Engineer: The target is an HPr family phosphocarrier protein from a Planctomycetales bacterium.

Target sequence: MASKSGSRIVTVTNPEGLHLRPANALASLAKDFSSAVQVSHRGETVDGKSIMSLATLGAGQGVRLTIFATGEDAEEALDAIEALFADGFGENHDQTQETNQTQVGNDP

Starting binder: SNNLSEEEKLLEKKRERKKRFIPLLEKYFSKEEQKLFLKKLKKPPENPFERFLYILKIAIEITKNEEFRKIAEKMYKEDKKIYEARQ

The predicted pose of the binder on its target:
Amino acid sequence: MASKSGSRIVTVTNPEGLHLRPANALASLAKDFSSAVQVSHRGETVDGKSIMSLATLGAGQGVRLTIFATGEDAEEALDAIEALFADGFGENHDQTQETNQTQVGNDP
Amino acid sequence: SNNLSEEEKLLEKKRERKKRFIPLLEKYFSKEEQKLFLKKLKKPPENPFERFLYILKIAIEITKNEEFRKIAEKMYKEDKKIYEARQ
């Protein structure tokens, strides 16, 4: 039973970047898996289960990160984390239905 | 001279100091202090040397533990010298 390992490249799409809430969501999700999880940004690699490490990484919108996982459930961890980034941590406003803000009413 | 670039050496030193500091912050901060730190962190600087100085400054402002504050202040002074030496 050799340990499994893998990696994925993900993009931070949410407007505020990897701030408190996304960092907490990522760390919490990663903790559901027994695999070790690491996140790398421009050569700085941190523990993916540490909110403090994630939030201090400086990963703003548009940043590409590499996620590493090692352990028996590494693929499951990577799949889940990839989906979390793709969903923008529930903060992504990519849809054009970012609807009308309560705006000032000046919409032609 | 035939070393790693000076930039790469400085970045490696910064990574090592941050790697040592984050666990200390987690050890010395209560859960409440950690939450306050994360709220004050907001949008840290993109420059990694400025970012670590920023992290240290916030930790120094929050901590009520004198030993931890001295550790953070020493690292701040050292990292500030490293940042300025890049000039």

Analyst: Every structure here, and every verdict on whether an edit strengthens, weakens or preserves binding, is computed rather than measured.

Engineer: What does phenylalanine in place of Leu25 do in the binder's first helix?

Analyst: It scores far below the starting design. Leu25 rests against the target's Met52, and the mutant has no reliable predicted placement. The larger, rigid ring may fit poorly there. The start remains our working design.

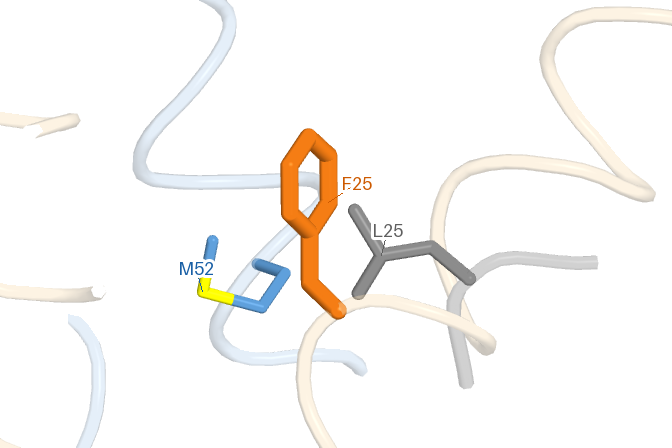
Phenylalanine in place of Leu25 beside target Met52, with the old side chain gray, the new one orange and the target blue. These views use one predicted model apiece and draw its polar contacts as dashes; some don't hold up in repeat predictions, and the text doesn't count them.

Engineer: And glycine in place of Arg51, in helix 3?

Analyst: That scores below the working design. Arg51 forms a salt bridge with target Glu44, hydrogen-bonds to the backbone of Thr56 and Leu57, and lies against Leu57 and Gly58. Glycine keeps none of this. Binder Lys14 also loses its bridge to Glu44, and Lys18 its hydrogen bond to the Thr56 side chain, so the arginine may steady the surrounding polar network.

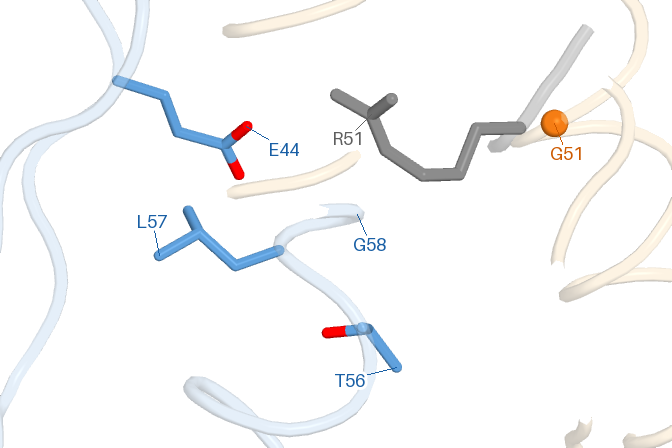
Glycine in place of Arg51, with target Glu44, Thr56, Leu57 and Gly58.

Engineer: How about threonine in place of Ile22, in helix 1?

Analyst: The mutant scores far below the working design. Ile22 touches target Met52, and with threonine the binder's position becomes uncertain. A smaller, polar side chain probably covers the greasy methionine less well.

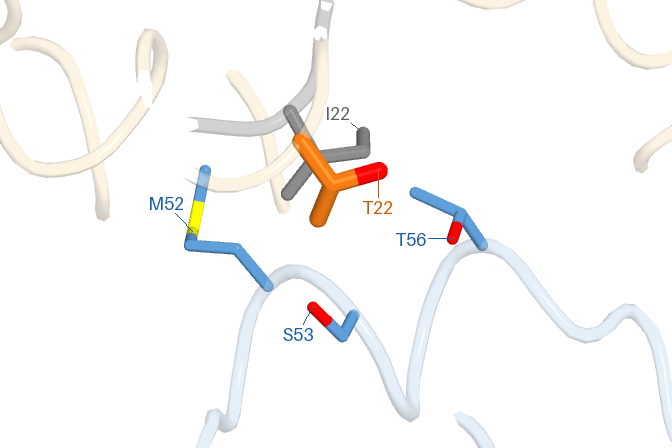
Threonine in place of Ile22, with target Met52, Ser53 and Thr56.

Engineer: In the same helix, phenylalanine in place of Arg15?

Analyst: This scores above the working design and replaces it. Like arginine, phenylalanine lies against target Gly43 and Glu44, although the hydrogen bond to the Arg42 backbone goes, as does binder Lys14's salt bridge to Glu44. A flat ring may suit the exposed backbone around a glycine, but the contacts alone don't explain the gain.

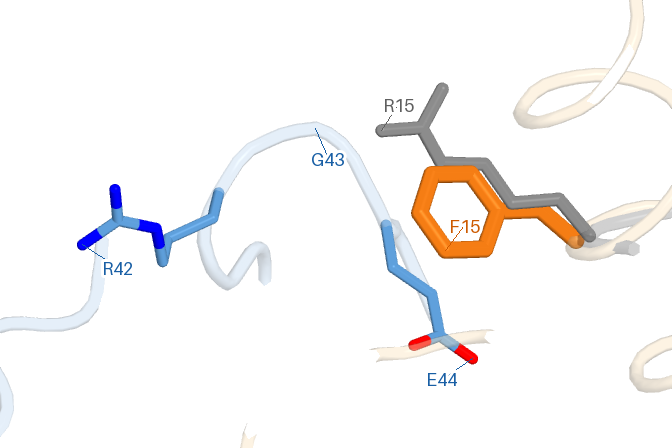
Phenylalanine in place of Arg15, with target Arg42, Gly43 and Glu44.

Engineer: Keeping Phe15, what about proline in place of Lys18, a turn along?

Analyst: It scores far below the working design. Lys18 lies against target Glu44 and Thr56, pairing with the glutamate's charge and hydrogen-bonding to the threonine's backbone and side chain. No dependable complex emerges for the mutant. Proline cannot supply those bonds and may also distort the helix.

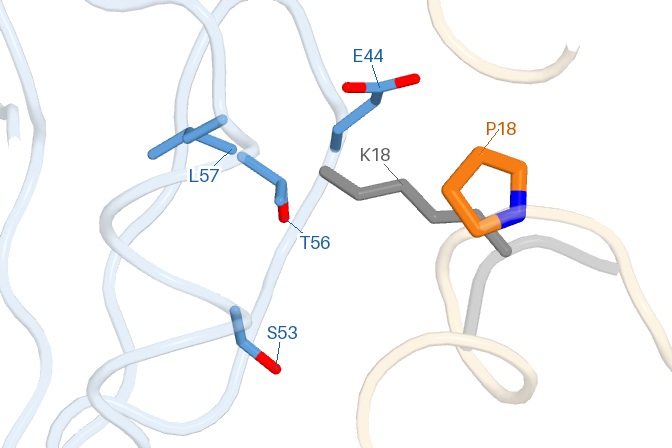
Proline in place of Lys18, with target Glu44, Ser53, Thr56 and Leu57.

Engineer: In helix 2, glutamate in place of Leu38?

Analyst: That mutant scores far below the working design. Leucine nestles against the target's Leu20, Ile51 and Met52, whereas glutamate keeps only Leu20. Burying a charge in this hydrophobic patch is probably costly.

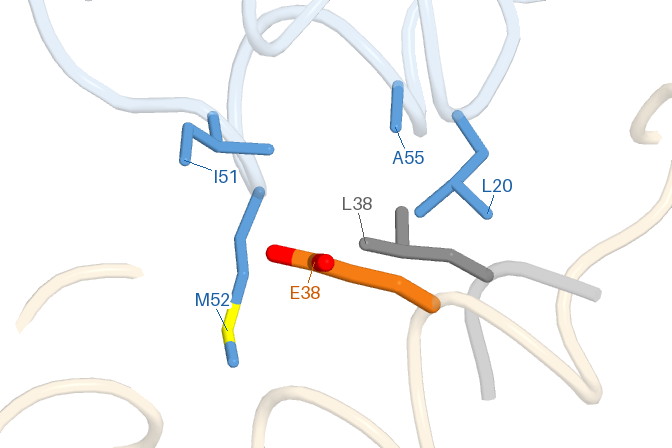
Glutamate in place of Leu38, with target Leu20, Ile51, Met52 and Ala55.

Engineer: What happens with lysine in place of Glu26, in helix 1?

Analyst: It scores below the working design. Glu26 hydrogen-bonds to target Ser50 and leans on Met52, while lysine only grazes Ser50. Lysine's side chain cannot accept a hydrogen bond from serine, which may explain the drop. A new contact between binder Pro44 and target Gly58 doesn't make up for it.

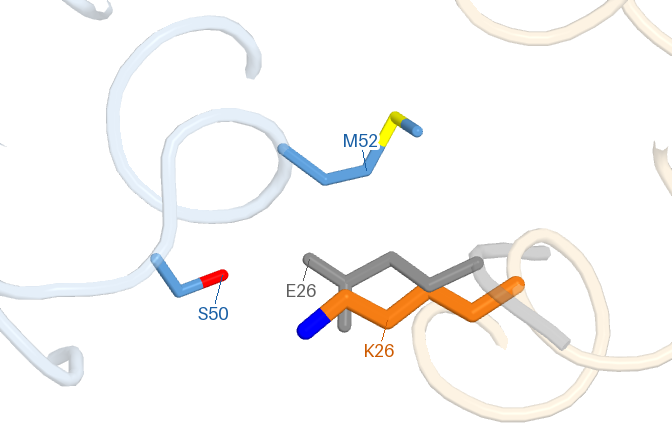
Lysine in place of Glu26, with target Ser50 and Met52.

Engineer: And glutamate in place of Lys18?

Analyst: The charge reversal scores far below the working design. Lysine's bonds to target Glu44 and Thr56 disappear, and the binder sits differently, with Glu18 just brushing target Ser50, Ile51 and Met52. Repulsion from Glu44 may contribute, though the proline mutant suggests that losing lysine is itself costly.

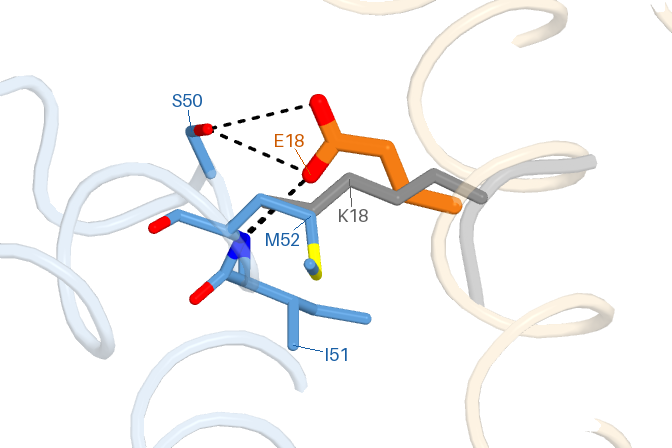
Glutamate in place of Lys18, with the old binder overlaid on the new pose beside target Ser50, Ile51 and Met52.

Engineer: What about lysine in place of Ile22, isoleucine in place of Leu38 and serine in place of Pro44, a binder loop residue?

Analyst: Together they score far below the working design. Ile22 and Leu38 both meet target Met52, while Pro44 only skims Ala55 and Gly58. The mutant cannot be placed with confidence. A charge at position 22 could disturb the hydrophobic cover, but no edit is isolated.

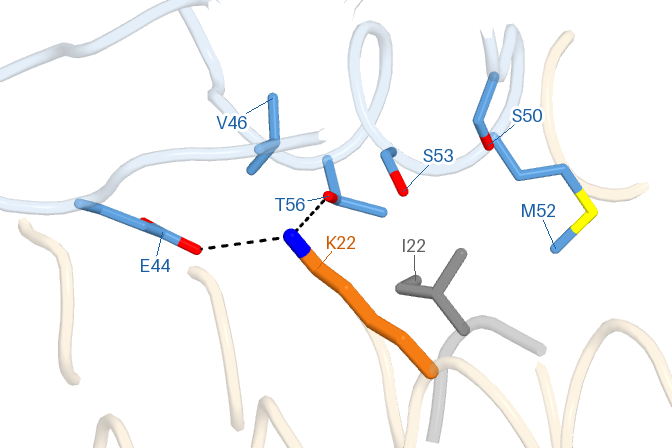
Lysine in place of Ile22, with target residues including Glu44, Met52 and Thr56.

Engineer: Suppose we combine methionine in place of Leu38, tyrosine in place of Pro44 and, in helix 3, serine in place of Ile55?

Analyst: The combination scores far below the working design. Met38 keeps target Leu20 and Met52 but trades Ile51 for Ala55. Tyr44 makes no lasting contact, and Ser55 gives up isoleucine's contact with target Thr56. Elsewhere, binder Lys35 reaches Leu20, but Phe37 leaves Thr56, Leu41 leaves Ala55, and Lys18 loses its bond to the Thr56 side chain. Loosening around Thr56 seems a likely cause, without implicating any one edit.

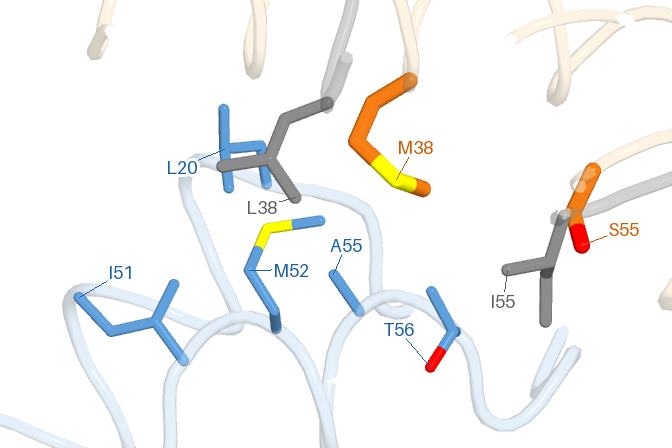
Methionine in place of Leu38 and serine in place of Ile55, with target Leu20, Ile51, Met52, Ala55 and Thr56.

Engineer: How about isoleucine in place of Lys18, plus tyrosine in place of Phe37 and phenylalanine in place of Leu41 in helix 2?

Analyst: This set scores far below the working design, with no trustworthy placement. Beforehand, Phe37 covers target Met52 and Thr56, and Leu41 covers Ala55 and Thr56. Larger side chains might crowd that surface, and isoleucine cannot make lysine's polar bonds, but these effects can't be separated.

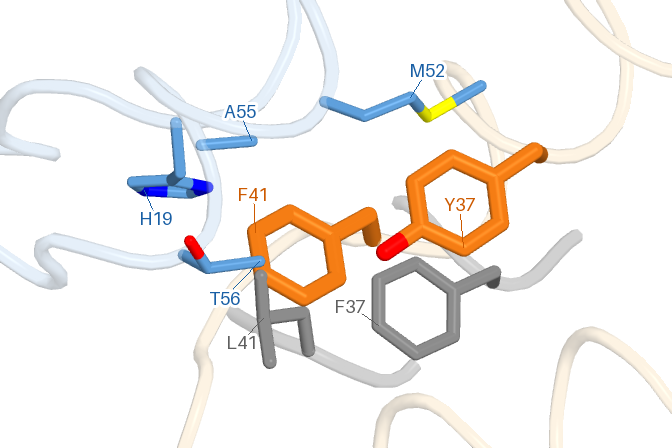
Phenylalanine in place of Leu41 and tyrosine in place of Phe37, with target His19, Met52, Ala55 and Thr56.

Engineer: And histidine in place of Leu25, lysine in place of Glu26 and proline in place of Leu38?

Analyst: They score far below the working design. All the original residues touch target Met52, and the mutant's docking is uncertain. Lys26 is already unfavorable alone; histidine's polarity and proline's strain on helix 2 may add to that.

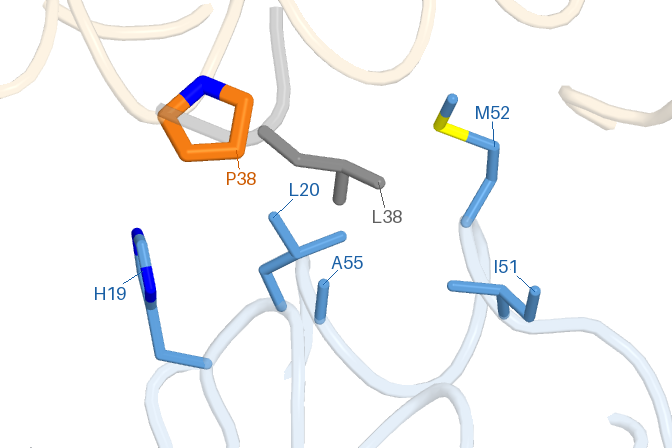
Proline in place of Leu38, overlaid on the earlier pose near target Leu20, Ile51 and Met52.

Engineer: Within helix 2, asparagine in place of Gln34, alanine in place of Leu38 and valine in place of Leu41?

Analyst: That mutant scores far below the working design and yields no convincing complex. Gln34 touches target Met52, and the leucines span Leu20, Ile51, Met52, Ala55 and Thr56. Each replacement is shorter, so together they may fail to reach this surface.

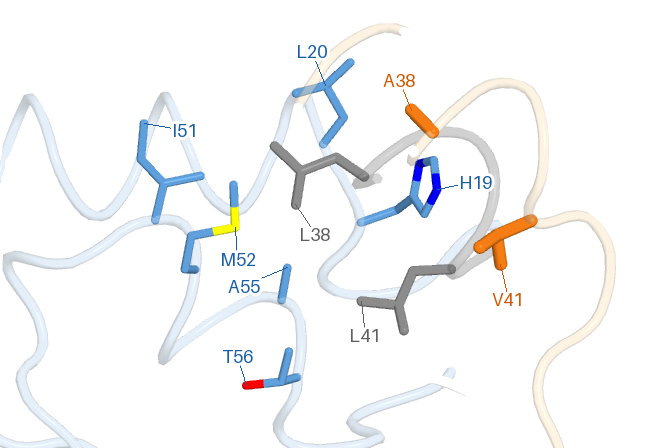
Alanine in place of Leu38 and valine in place of Leu41, overlaid on the earlier pose near target Leu20, Met52, Ala55 and Thr56.

Engineer: What does arginine in place of Ile22 do?

Analyst: It scores far below the working design. Arginine leaves target Met52, bridges to Glu44, touches Val46 and Ser53, and hydrogen-bonds to Thr56's backbone and side chain. Binder Phe29 picks up Met52, but Arg51 loses its Glu44 bridge, Lys18 its Thr56 side-chain bond, and Phe15 its Gly43 contact. Arginine appears to compete for partners already engaged while, like threonine and lysine, sacrificing isoleucine's hydrophobic fit.

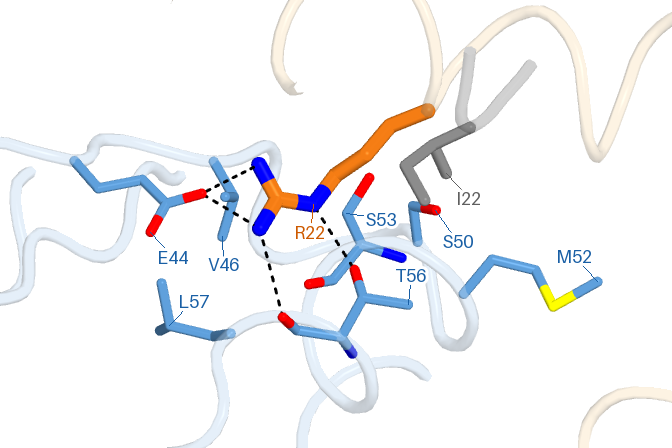
Arginine in place of Ile22, with target residues including Glu44, Val46, Met52, Ser53 and Thr56.

Engineer: And methionine in place of Phe15?

Analyst: Methionine scores far below the working design, so Phe15 stays. Both side chains lie against target Gly43 and Glu44, which leaves the drop unexplained by contacts. Hydrophobicity alone seems insufficient here.

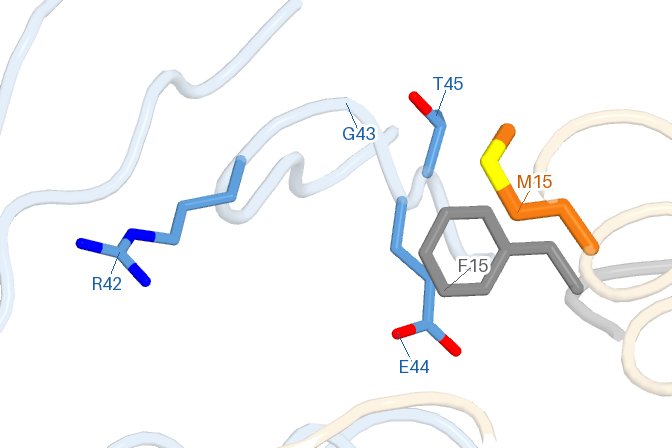
Methionine in place of Phe15, with target Arg42, Gly43, Glu44 and Thr45.

Engineer: What about threonine in place of Ser5, lysine in place of Pro23 and leucine in place of Phe29?

Analyst: This mutant scores above the working design, and all three edits are kept. Binder positions 5 and 29 lie in loops and 23 in helix 1. None holds a stable target contact before or after, so contacts don't explain the gain. Removing a helical proline might steady the binder, but no edit can take individual credit.

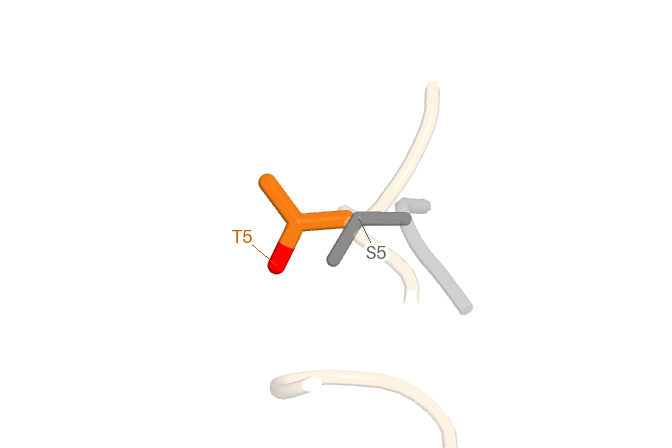
Threonine in place of Ser5, with no target residue near enough to draw.

Engineer: Which design is best overall?

Analyst: That one, carrying Thr5, Phe15, Lys23 and Leu29. It scores far above the start, and its interface is predicted with confidence.

Final binder: SNNLTEEEKLLEKKFERKKRFIKLLEKYLSKEEQKLFLKKLKKPPENPFERFLYILKIAIEITKNEEFRKIAEKMYKEDKKIYEARQ

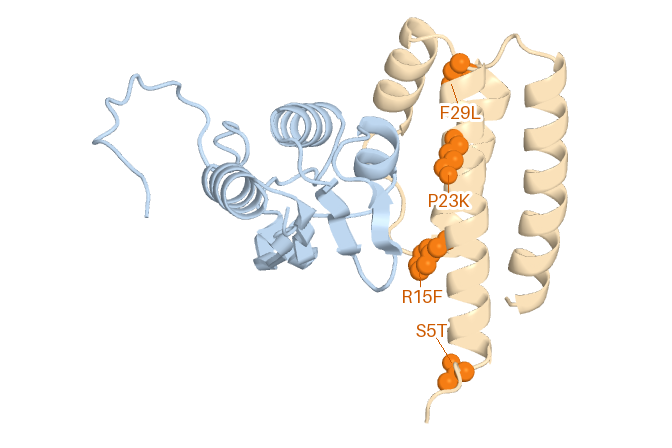
The final complex, with the target pale blue, the binder pale orange and side chains that differ from the start as orange spheres.

Engineer: What does this target want from a binder?

Analyst: The predictions favor close, mostly hydrophobic cover over the target helix bearing Met52 and Thr56. Binder Ile22, Leu25, Gln34, Phe37, Leu38, Leu41 and Ile55 supply it, with Leu38 also reaching target Leu20, though several were only changed in groups. They also favor long, positive side chains at binder positions 18 and 51 for target Glu44 and Thr56, a hydrogen-bond acceptor at 26 for Ser50, and phenylalanine at 15 against Gly43 and Glu44.

They disfavor polar or charged residues at binder position 22, a negative charge at 18 or 38, a positive one at 26, a bulky ring at 25, and proline in the contacting helices. Extra polar contacts are not expected to help if they displace those already there.